The target, a CarD family transcriptional regulator (possibly a single domain of it): MFQQNDTVLYGAQGVCRIAEISVMDLCGNKEEYYVLRPVYDEKSTIFVPAANQKLCDKMRRILSAEEIYALIRSMPDKENIWIEDENQRREAYRTILAGGDRVQLVQLIKTLYTHQQLQQQKGRKLHASDEHFMKEAERMLYEEFAHVLKIKPQQVLPLIVEQIEVEDKIQ

The starting binder, a 115-residue nanobody: QVQLVESGGALVQPGGSLRLSCAASGFTDNSWNSRWYRQAPGKEREWVAGMVPATGKTSYEDSVKGRFTISRDDARNTVYLQMNSLKPEDTAVYYCNVINRFRYWGQGTQVTVSS

The predicted pose of the binder on its target:
């Protein structure tokens, strides 16, 4: 059960802080809400009805720093899972983004990045929807990394590269 | 699937030289780290040499230091391994490897050092 001032991952909204849990009259009757504020979008406020189990199930705990470094160390060798059929691919990626599983987010990013390189070899670009999914997965994952590791989002990629270089015995 | 393409492997006499090439032309930026690995039959793949593009820093496994040189042509997105004073124990399949966030392997090129 999440409490006020907890930080959570909330679906595709990414890293949010629970600013308060209180009874409010937003729709003509008083209900209890989680009031979420995205860490990297201070102007937004998200109201999650506490009685709506499907929406509350989208709230996930954030990773520890140790878990994040372990995930980073595993990123280079994650399995590539390209889906050729565009409709099946879009459905799979929407599910991954909604679920917030970090291993699946890494796999999504790697799969689309690899496909982007293949298209570049042919003088082509990613399909617009694929580019959107990759950018959203990167945003979600890297915002969590930045928040937990207490660095700016733009420092996440350099940090990932540095951590991977430490693992590769550069003498 | 993106593949690195190694070339230059051959049969050579002890004391000879070879230059291996690895074409990484599918990548859109030059920030990737490059590595060479080798695998002799029945043995595990071992690291041979590495290069960090940001600093130009190179490093080598002790047994190849002074004999092998890793280098890079950014205009062609190609990594090289210059191998001099080759010994029979250098016989292996040589693999190119690149990393930025994700690791990619080549298919390998056979180097055989035999009299």
């Amino acid at each position: 059960m999440f409490q006020q001032n907890d930080t959570v991952l909330y679906g595709a909204q990414g890293v949010c802080r629970i600013a308060e849990i209180s009874v409010m009259d937003l729709c003509g009757n008083k209900e209890e809400y989680y009031v979420l504020r995205p860490v990297y979008d201070e102007k937004s406020t998200i109201f999650v009805p506490a009685a709506n189990q499907k929406l509350c199930d989208k709230m996930r705990r954030i990773l520890s720093a140790e878990e994040i470094y372990a995930l980073i160390r595993s990123m280079p060798d994650k399995e590539n899972i390209w889906i050729e059929d565009e409709n099946q691919r879009r459905e799979a990626y929407r599910t991954i983004l909604a679920g917030g599983d970090r291993v699946q987010l890494v796999q999504l990013i790697k799969t689309l990045y690899t496909h982007q390189q293949l298209q570049q070899q042919k003088g082509r670009k990613l399909h617009a929807s694929d580019e959107h999914f990759m950018k959203e997965a990167e945003r979600m994952l890297y915002e969590e990394f930045a928040h937990v590791l207490k660095i700016k989002p733009q420092q996440v990629l350099p940090l990932i590269v540095e951590q991977i270089e430490v693992e590769d015995k550069i003498q | 699937q993106v593949q690195l393409v190694e070339s230059g492997g051959a049969l050579v006499q002890p004391g000879g030289s070879l230059r291996l090439s690895c074409a990484a032309s599918g990548f859109t930026d030059n920030s990737w780290n490059s590595r060479w690995y080798r695998q002799a039959p029945g043995k595990e793949r071992e690291w041979v040499a590495g290069m960090v593009p940001a600093t130009g820093k190179t490093s080598y496994e002790d047994s190849v230091k002074g004999r092998f040189t890793i280098s890079r042509d950014d205009a062609r997105n190609t990594v090289y391994l210059q191998m001099n004073s080759l010994k029979p124990e250098d016989t292996a399949v040589y693999y190119c490897n690149v990393i930025n966030r994700f690791r990619y392997w080549g298919q390998g090129t056979q180097v055989t050092v035999s009299s």

The site was mostly helical. It combined hydrophobic target residues such as Met75, Ile109, Tyr113 and Val161 with the acidic Glu138 and Glu165, and took in loop residues at Pro76, Asp77 and Asp168 to Gln171. The nanobody met it with all three of its variable loops, CDR1 to CDR3, and a little framework. Numbering is sequential along each chain and follows no antibody scheme. All structures were predicted, and every outcome was computed from their interfaces, with nothing measured.

Round 1 made Thr58Lys + Phe102Ala in the starting nanobody. Thr58, in CDR2, only grazed the target's Gln171, while Phe102, in CDR3, packed against target Met75, Ile109, Lys110 and Tyr113. Predicted affinity was far lower, and the variant could not be placed reliably on the target. Alanine would leave that largely hydrophobic pocket unfilled, a plausible cause, although the lysine may have contributed.

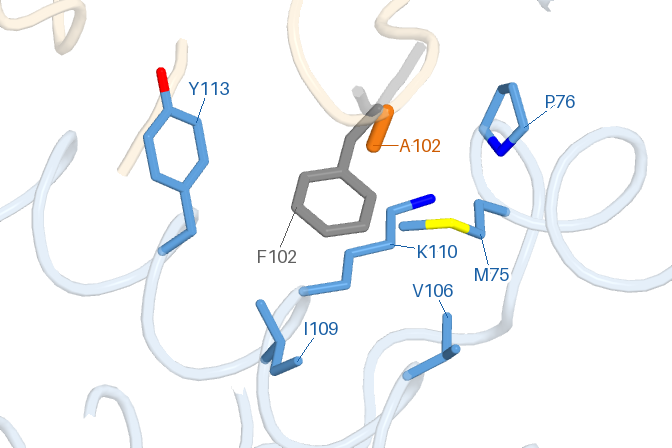
Phe102Ala laid onto the earlier pose near target Met75, Ile109, Lys110 and Tyr113, with the old side chain gray, the new one orange and target residues blue. The close-ups each come from a single predicted structure, whose polar contacts are dashed; the discussion ignores those that don't recur across predictions.

Round 2 tried Phe102Trp + Tyr104His, both in CDR3. Phe102 occupied the pocket just described, and Tyr104 lay against target Tyr113 and Thr114, hydrogen-bonding to the latter. The result was a large predicted loss, with no dependable model of the complex. Tryptophan may be too bulky for the pocket, and histidine may fall short of Thr114, but the two effects could not be separated.

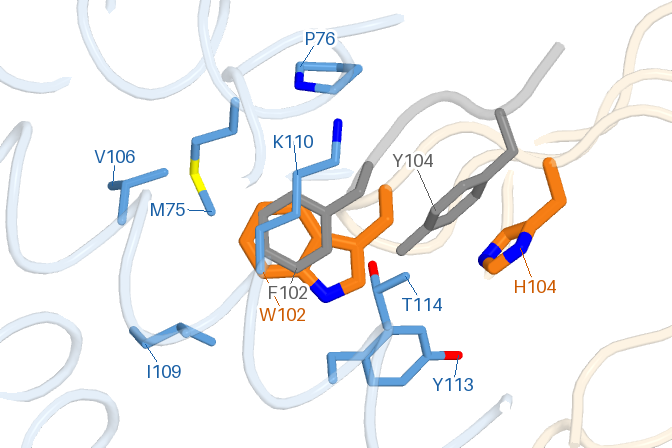
Phe102Trp + Tyr104His with target Met75, Ile109, Lys110, Tyr113 and Thr114.

In round 3, Phe102Asp alone replaced the ring that sat among target Met75, Ile109, Lys110 and Tyr113. It scored far below the starting design, and its position on the target was uncertain. Burying a carboxylate among nonpolar groups is costly, and the nearby Lys110 apparently could not compensate for that or for the missing ring.

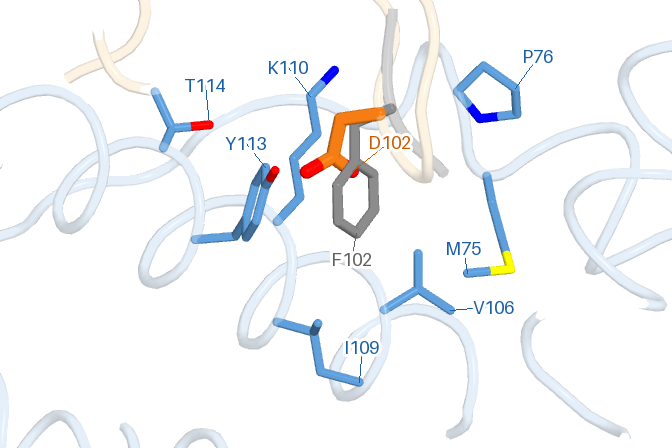
Phe102Asp laid onto the earlier pose among target Met75, Ile109, Lys110 and Tyr113.

Round 4 made Asn100Ser in CDR3, where the asparagine lightly touched target Tyr113, Val161 and Ile164. Predicted affinity was higher, and this became the best design so far. The serine only brushed Val161 and Ile164, and the differences lay mainly elsewhere. The binder's Gln3 gained a backbone hydrogen bond to target Gln121, and its Thr28 and Asp29 gained such bonds to target Tyr113. Binder Thr28 lost its packing on target Gln120, and binder Asn33 its hydrogen bond to target Glu165. A smaller side chain may have let the neighbouring loops settle differently around Tyr113.

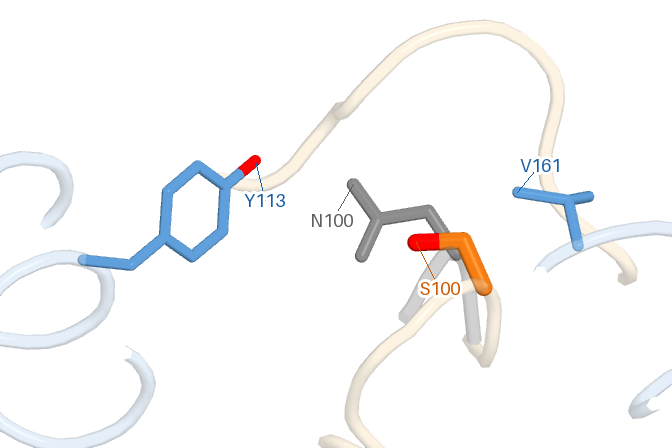
Asn100Ser beside target Tyr113 and Val161.

With Ser100 carried forward, round 5 tested Arg35Tyr + Arg103Ser. Arg35, in CDR1, formed a salt bridge with target Asp168 and packed on Ile170. Arg103, in CDR3, bridged to target Asp77 and Asp168, and both packed on Pro76 and hydrogen-bonded to it backbone to backbone. The predicted effect was strongly negative, and no credible complex emerged. Together the changes removed the positive charges facing these aspartates, which probably mattered.

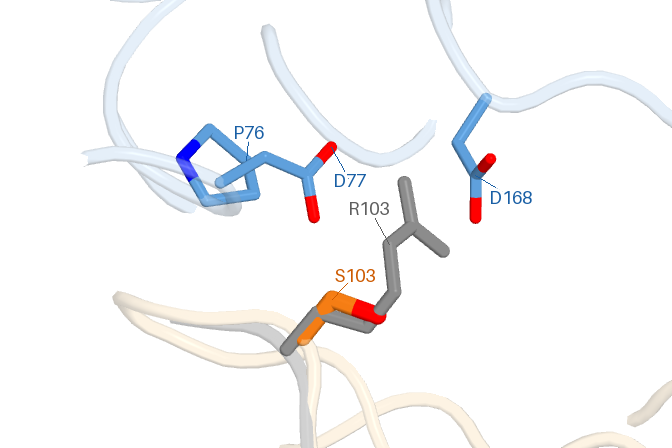
Arg103Ser laid onto the earlier pose beside target Pro76, Asp77 and Asp168.

Round 6 paired two CDR1 changes, Phe27Tyr + Arg35Ser. Phe27 rested on target Gln117, and Arg35 engaged Asp168 and Ile170. The variant scored well below the best design so far. Tyr27 still rested on Gln117, but Ser35 made only faint contact with Asp168, and the binder's Thr28 and Asp29 lost their hydrogen bonds to target Tyr113. The missing salt bridge is a likely contributor, though the tyrosine could also have disturbed the loop.

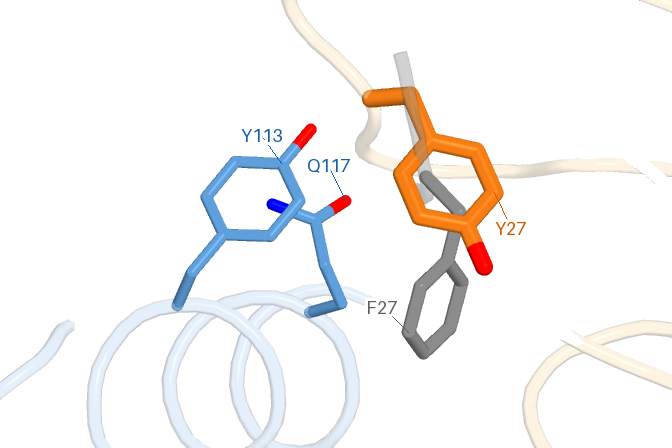
Phe27Tyr near target Tyr113 and Gln117, with the old binder laid onto the new pose.

Round 7 made Ser31Ala, at a CDR1 position that just reached target Val161. Predicted affinity was much lower, and the model gave no trustworthy placement. So faint a contact does not explain the result. The hydroxyl may have supported the loop's shape or suited the nearby target Glu165.

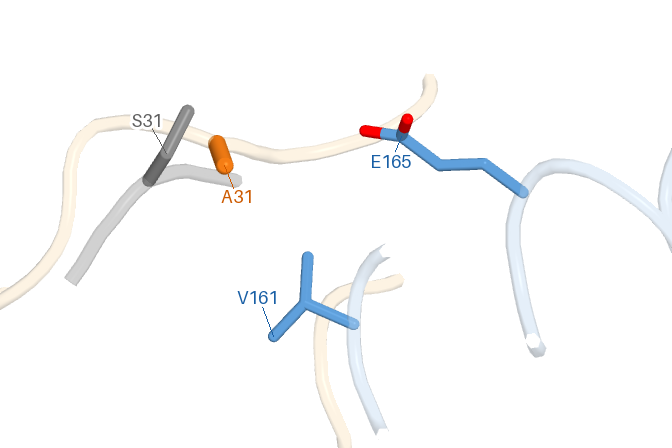
Ser31Ala near target Val161 and Glu165.

Round 8 combined Arg35Lys + Ile99Val. Arg35 held its salt bridge to target Asp168 and its packing on Ile170, while Ile99, in CDR3, lay against target Pro76 and Ile164. This brought a predicted gain and a new best design so far. Lys35 kept the bridge and the Ile170 contact and added a hydrogen bond to the backbone of target Lys169. Val99 packed on Pro76 and Asp168. In the binder's framework, Trp47 gained a hydrogen bond to the backbone of target Ile170 and packing on Gln171. Binder Gly26 gained a backbone hydrogen bond to target Tyr113, while binder Asp29 lost its contacts there. Slightly smaller residues of the same character may have let the target's terminal loop lie closer, but neither change can be credited alone.

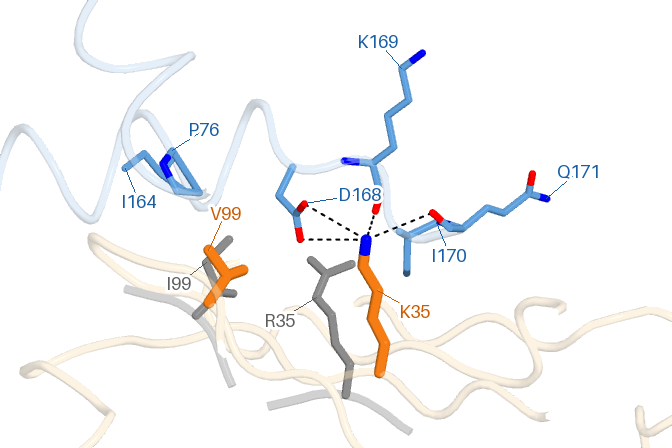
Arg35Lys + Ile99Val with target Pro76, Ile164, Asp168, Lys169, Ile170 and Gln171.

Round 9 started from the design carrying Lys35, Val99 and Ser100, and made Arg103His. The arginine packed on target Pro76 and Asp77 and formed salt bridges with Asp77 and Asp168. A large predicted loss followed, leaving the binding mode unresolved. Histidine is shorter and mostly uncharged at neutral pH, so it probably could not link the two aspartates.

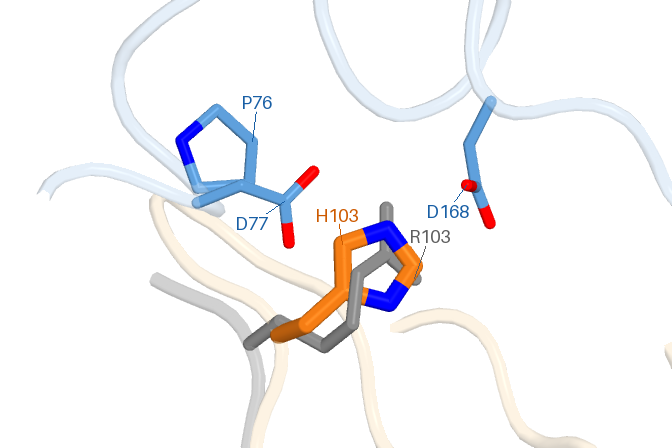
Arg103His laid onto the earlier pose beside target Pro76, Asp77 and Asp168.

Round 10 introduced Val99Arg + Phe102Trp. Val99 touched target Pro76 and Asp168, and Phe102 filled the pocket by Met75 and Ile109. Predicted affinity was far lower, with no reliable complex to inspect. Both replacements add bulk, so crowding is a reasonable guess. As in round 2, tryptophan came with another change, leaving its own effect unknown.

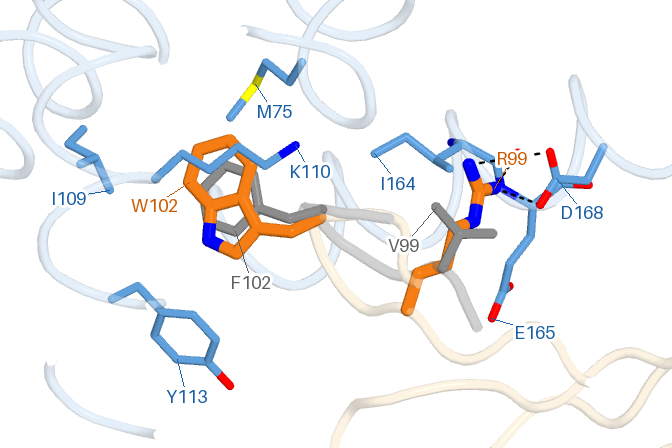
Val99Arg + Phe102Trp with target Met75, Ile109, Lys110, Tyr113, Ile164, Glu165 and Asp168.

In round 11 the change was Arg101Met. This CDR3 arginine formed a salt bridge with target Glu138, hydrogen-bonded to Tyr142 and packed on Leu157. The predicted effect was large and negative, and the nanobody had no well-defined placement. Methionine can mimic the nonpolar stem of arginine but not its charged tip, which suggests that the polar interactions were important here.

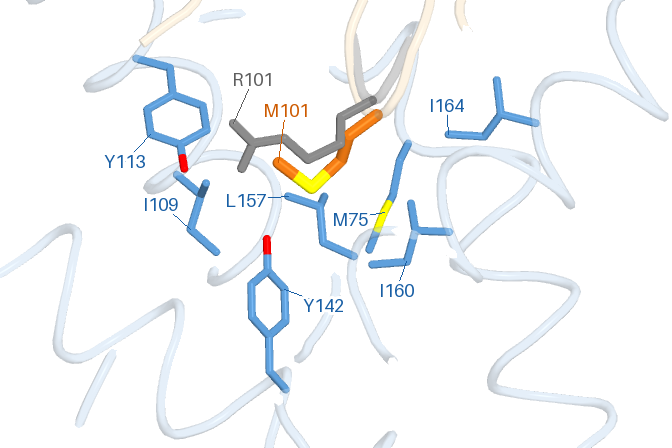
Arg101Met among target residues including Tyr142, Leu157, Ile160 and Ile164.

Round 12 made Lys35Asp + Gly50Lys. Lys35 engaged target Asp168, the Lys169 backbone and Ile170, while Gly50, in CDR2, scarcely touched Ile170. The pair scored far below the best design so far and yielded no convincing complex. An aspartate at 35 would be expected to repel Asp168, and a lysine may not fit where glycine had been. Either could account for the result.

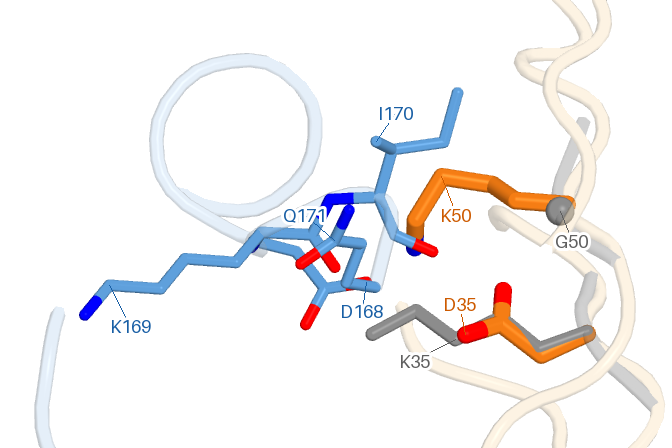
Lys35Asp + Gly50Lys laid onto the earlier pose beside target Asp168 to Gln171.

Round 13 tested Phe102Thr, at the position enclosed by target Met75, Ile109, Lys110 and Tyr113. Predicted affinity was much lower, and the docking was uncertain. Threonine is small and partly polar, and probably cannot cover the surface that the ring did. Taken with the other replacements here, this suggests a pocket closely matched to phenylalanine.

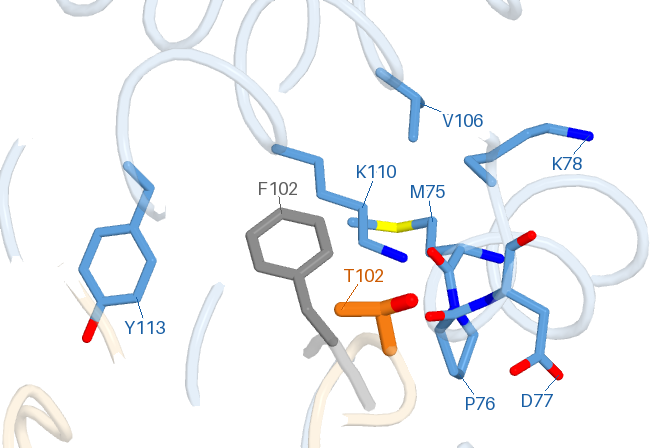
Phe102Thr laid onto the earlier pose near target Met75, Val106, Lys110 and Tyr113.

Round 14 made Arg103Tyr, replacing the side chain that lay on target Pro76 and bridged Asp77 and Asp168. The predicted loss was large, and no dependable arrangement was found. An aromatic ring can pack well on proline, but tyrosine offers the aspartates no positive charge. Like the histidine result, this points to a need for both charge and reach.

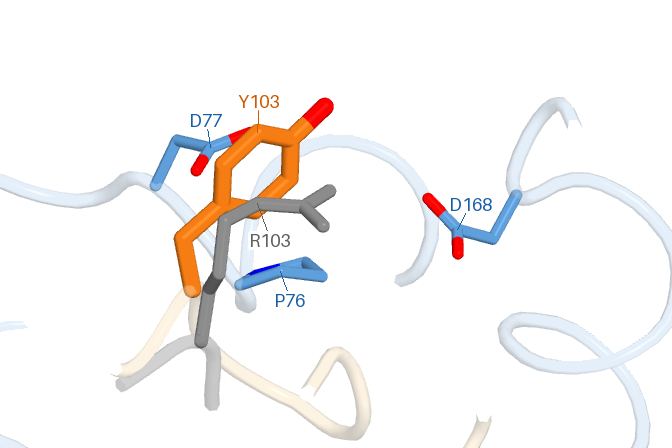
Arg103Tyr laid onto the earlier pose beside target Pro76, Asp77 and Asp168.

Round 15 brought together Ser100Pro + Arg103Ser. By now Ser100 packed on target Val161, and Arg103 kept its contacts with Pro76, Asp77 and Asp168. The variant scored far below the best design so far and could not be positioned with confidence. Serine cannot make the salt bridges, and proline could distort CDR3, so this round could not divide the loss between them.

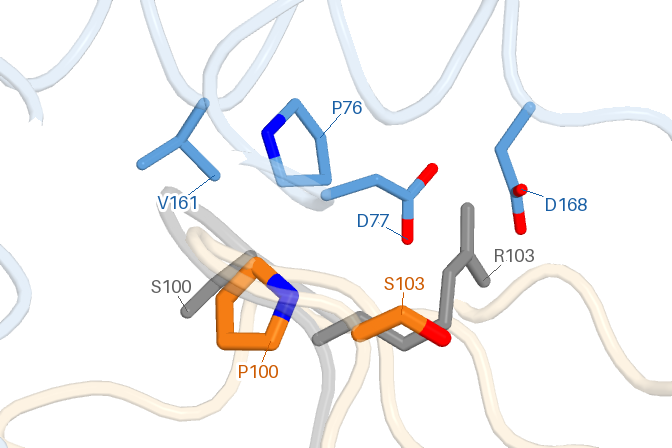
Ser100Pro + Arg103Ser laid onto the earlier pose with target Pro76, Asp77, Val161 and Asp168.

Round 16 tried Ser100Pro by itself, changing the residue that rested on target Val161. The predicted effect was strongly negative, again without a reliable complex. Proline restricts the backbone and lacks an amide hydrogen. Since both asparagine and serine were accommodated here, the likely problem was loop geometry just ahead of the binder's Arg101, Phe102 and Arg103.

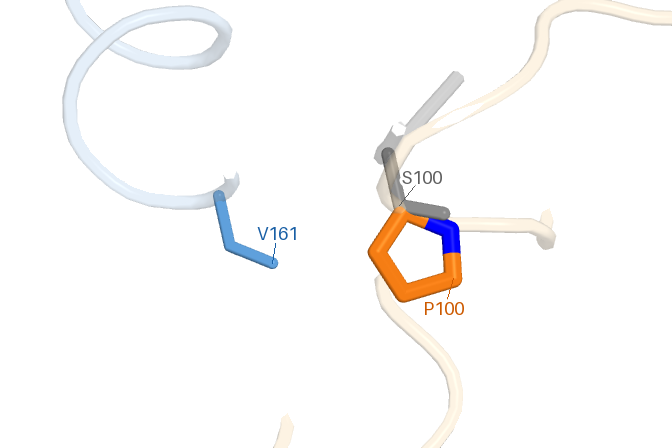
Ser100Pro beside target Val161.

Round 17 made Val52Asn in CDR2, where the valine packed on target Glu165 and Ile170. Predicted affinity was lower, by less than in the other losses. Asn52 hydrogen-bonded to Glu165 but gave up the packing. Elsewhere, binder Gly26 lost its backbone hydrogen bond to target Tyr113, and binder Phe27 lost its packing on target Gln117 and Leu118. The binder's Asp29 and Tyr104 gained contacts with that same tyrosine. An exposed hydrogen bond competes with water and probably did not repay the lost nonpolar contact.

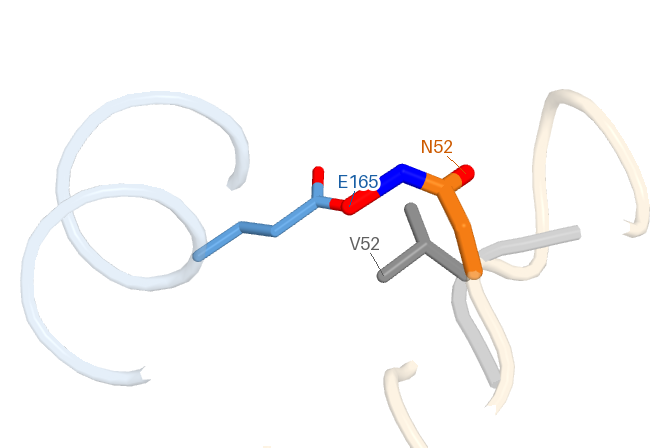
Val52Asn beside target Glu165, with the old binder laid onto the new pose.

The best design overall came from round 8 and carried Arg35Lys + Ile99Val + Asn100Ser. Its predicted affinity was far higher than that of the starting nanobody, and its interface was modelled with confidence.

Its sequence: QVQLVESGGALVQPGGSLRLSCAASGFTDNSWNSKWYRQAPGKEREWVAGMVPATGKTSYEDSVKGRFTISRDDARNTVYLQMNSLKPEDTAVYYCNVVSRFRYWGQGTQVTVSS

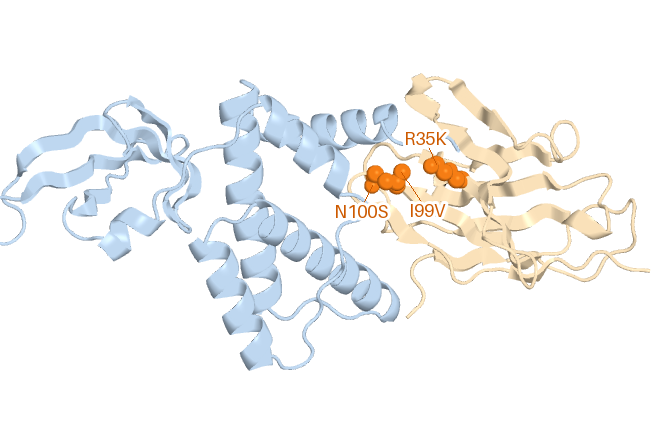
The whole final complex, with the target pale blue, the binder pale orange and the side chains that differ from the start as orange spheres.

The predictions favor a binder anchored through CDR3. They call for phenylalanine at 102, in the target pocket of Met75, Ile109, Lys110 and Tyr113, flanked by arginines: Arg101 for target Glu138 and Tyr142, and Arg103 for target Asp77 and Asp168. Just before these, they favor a small residue other than proline at 100, with serine the best tried.

Facing the target's terminal loop, they favor a positive charge at binder position 35 for Asp168, although that position was never changed alone. Lysine there did best, together with valine at 99. They also favor nonpolar packing from binder Val52 on target Ile170, and keeping binder Ser31, which hydrogen-bonded to target Glu165 in the final model. Binder Tyr104, bonded to target Thr114, is sensible to keep on weaker evidence.

The changes to avoid, by these predictions, are small or polar residues at 102, uncharged replacements for either CDR3 arginine, and proline at 100. Added bulk at 50, 99 or 102 and an acid at 35 are also suspect, though each appeared only alongside another change. The predicted gains came from modest trims that preserved charge and chemical character around an intact Arg101, Phe102 and Arg103.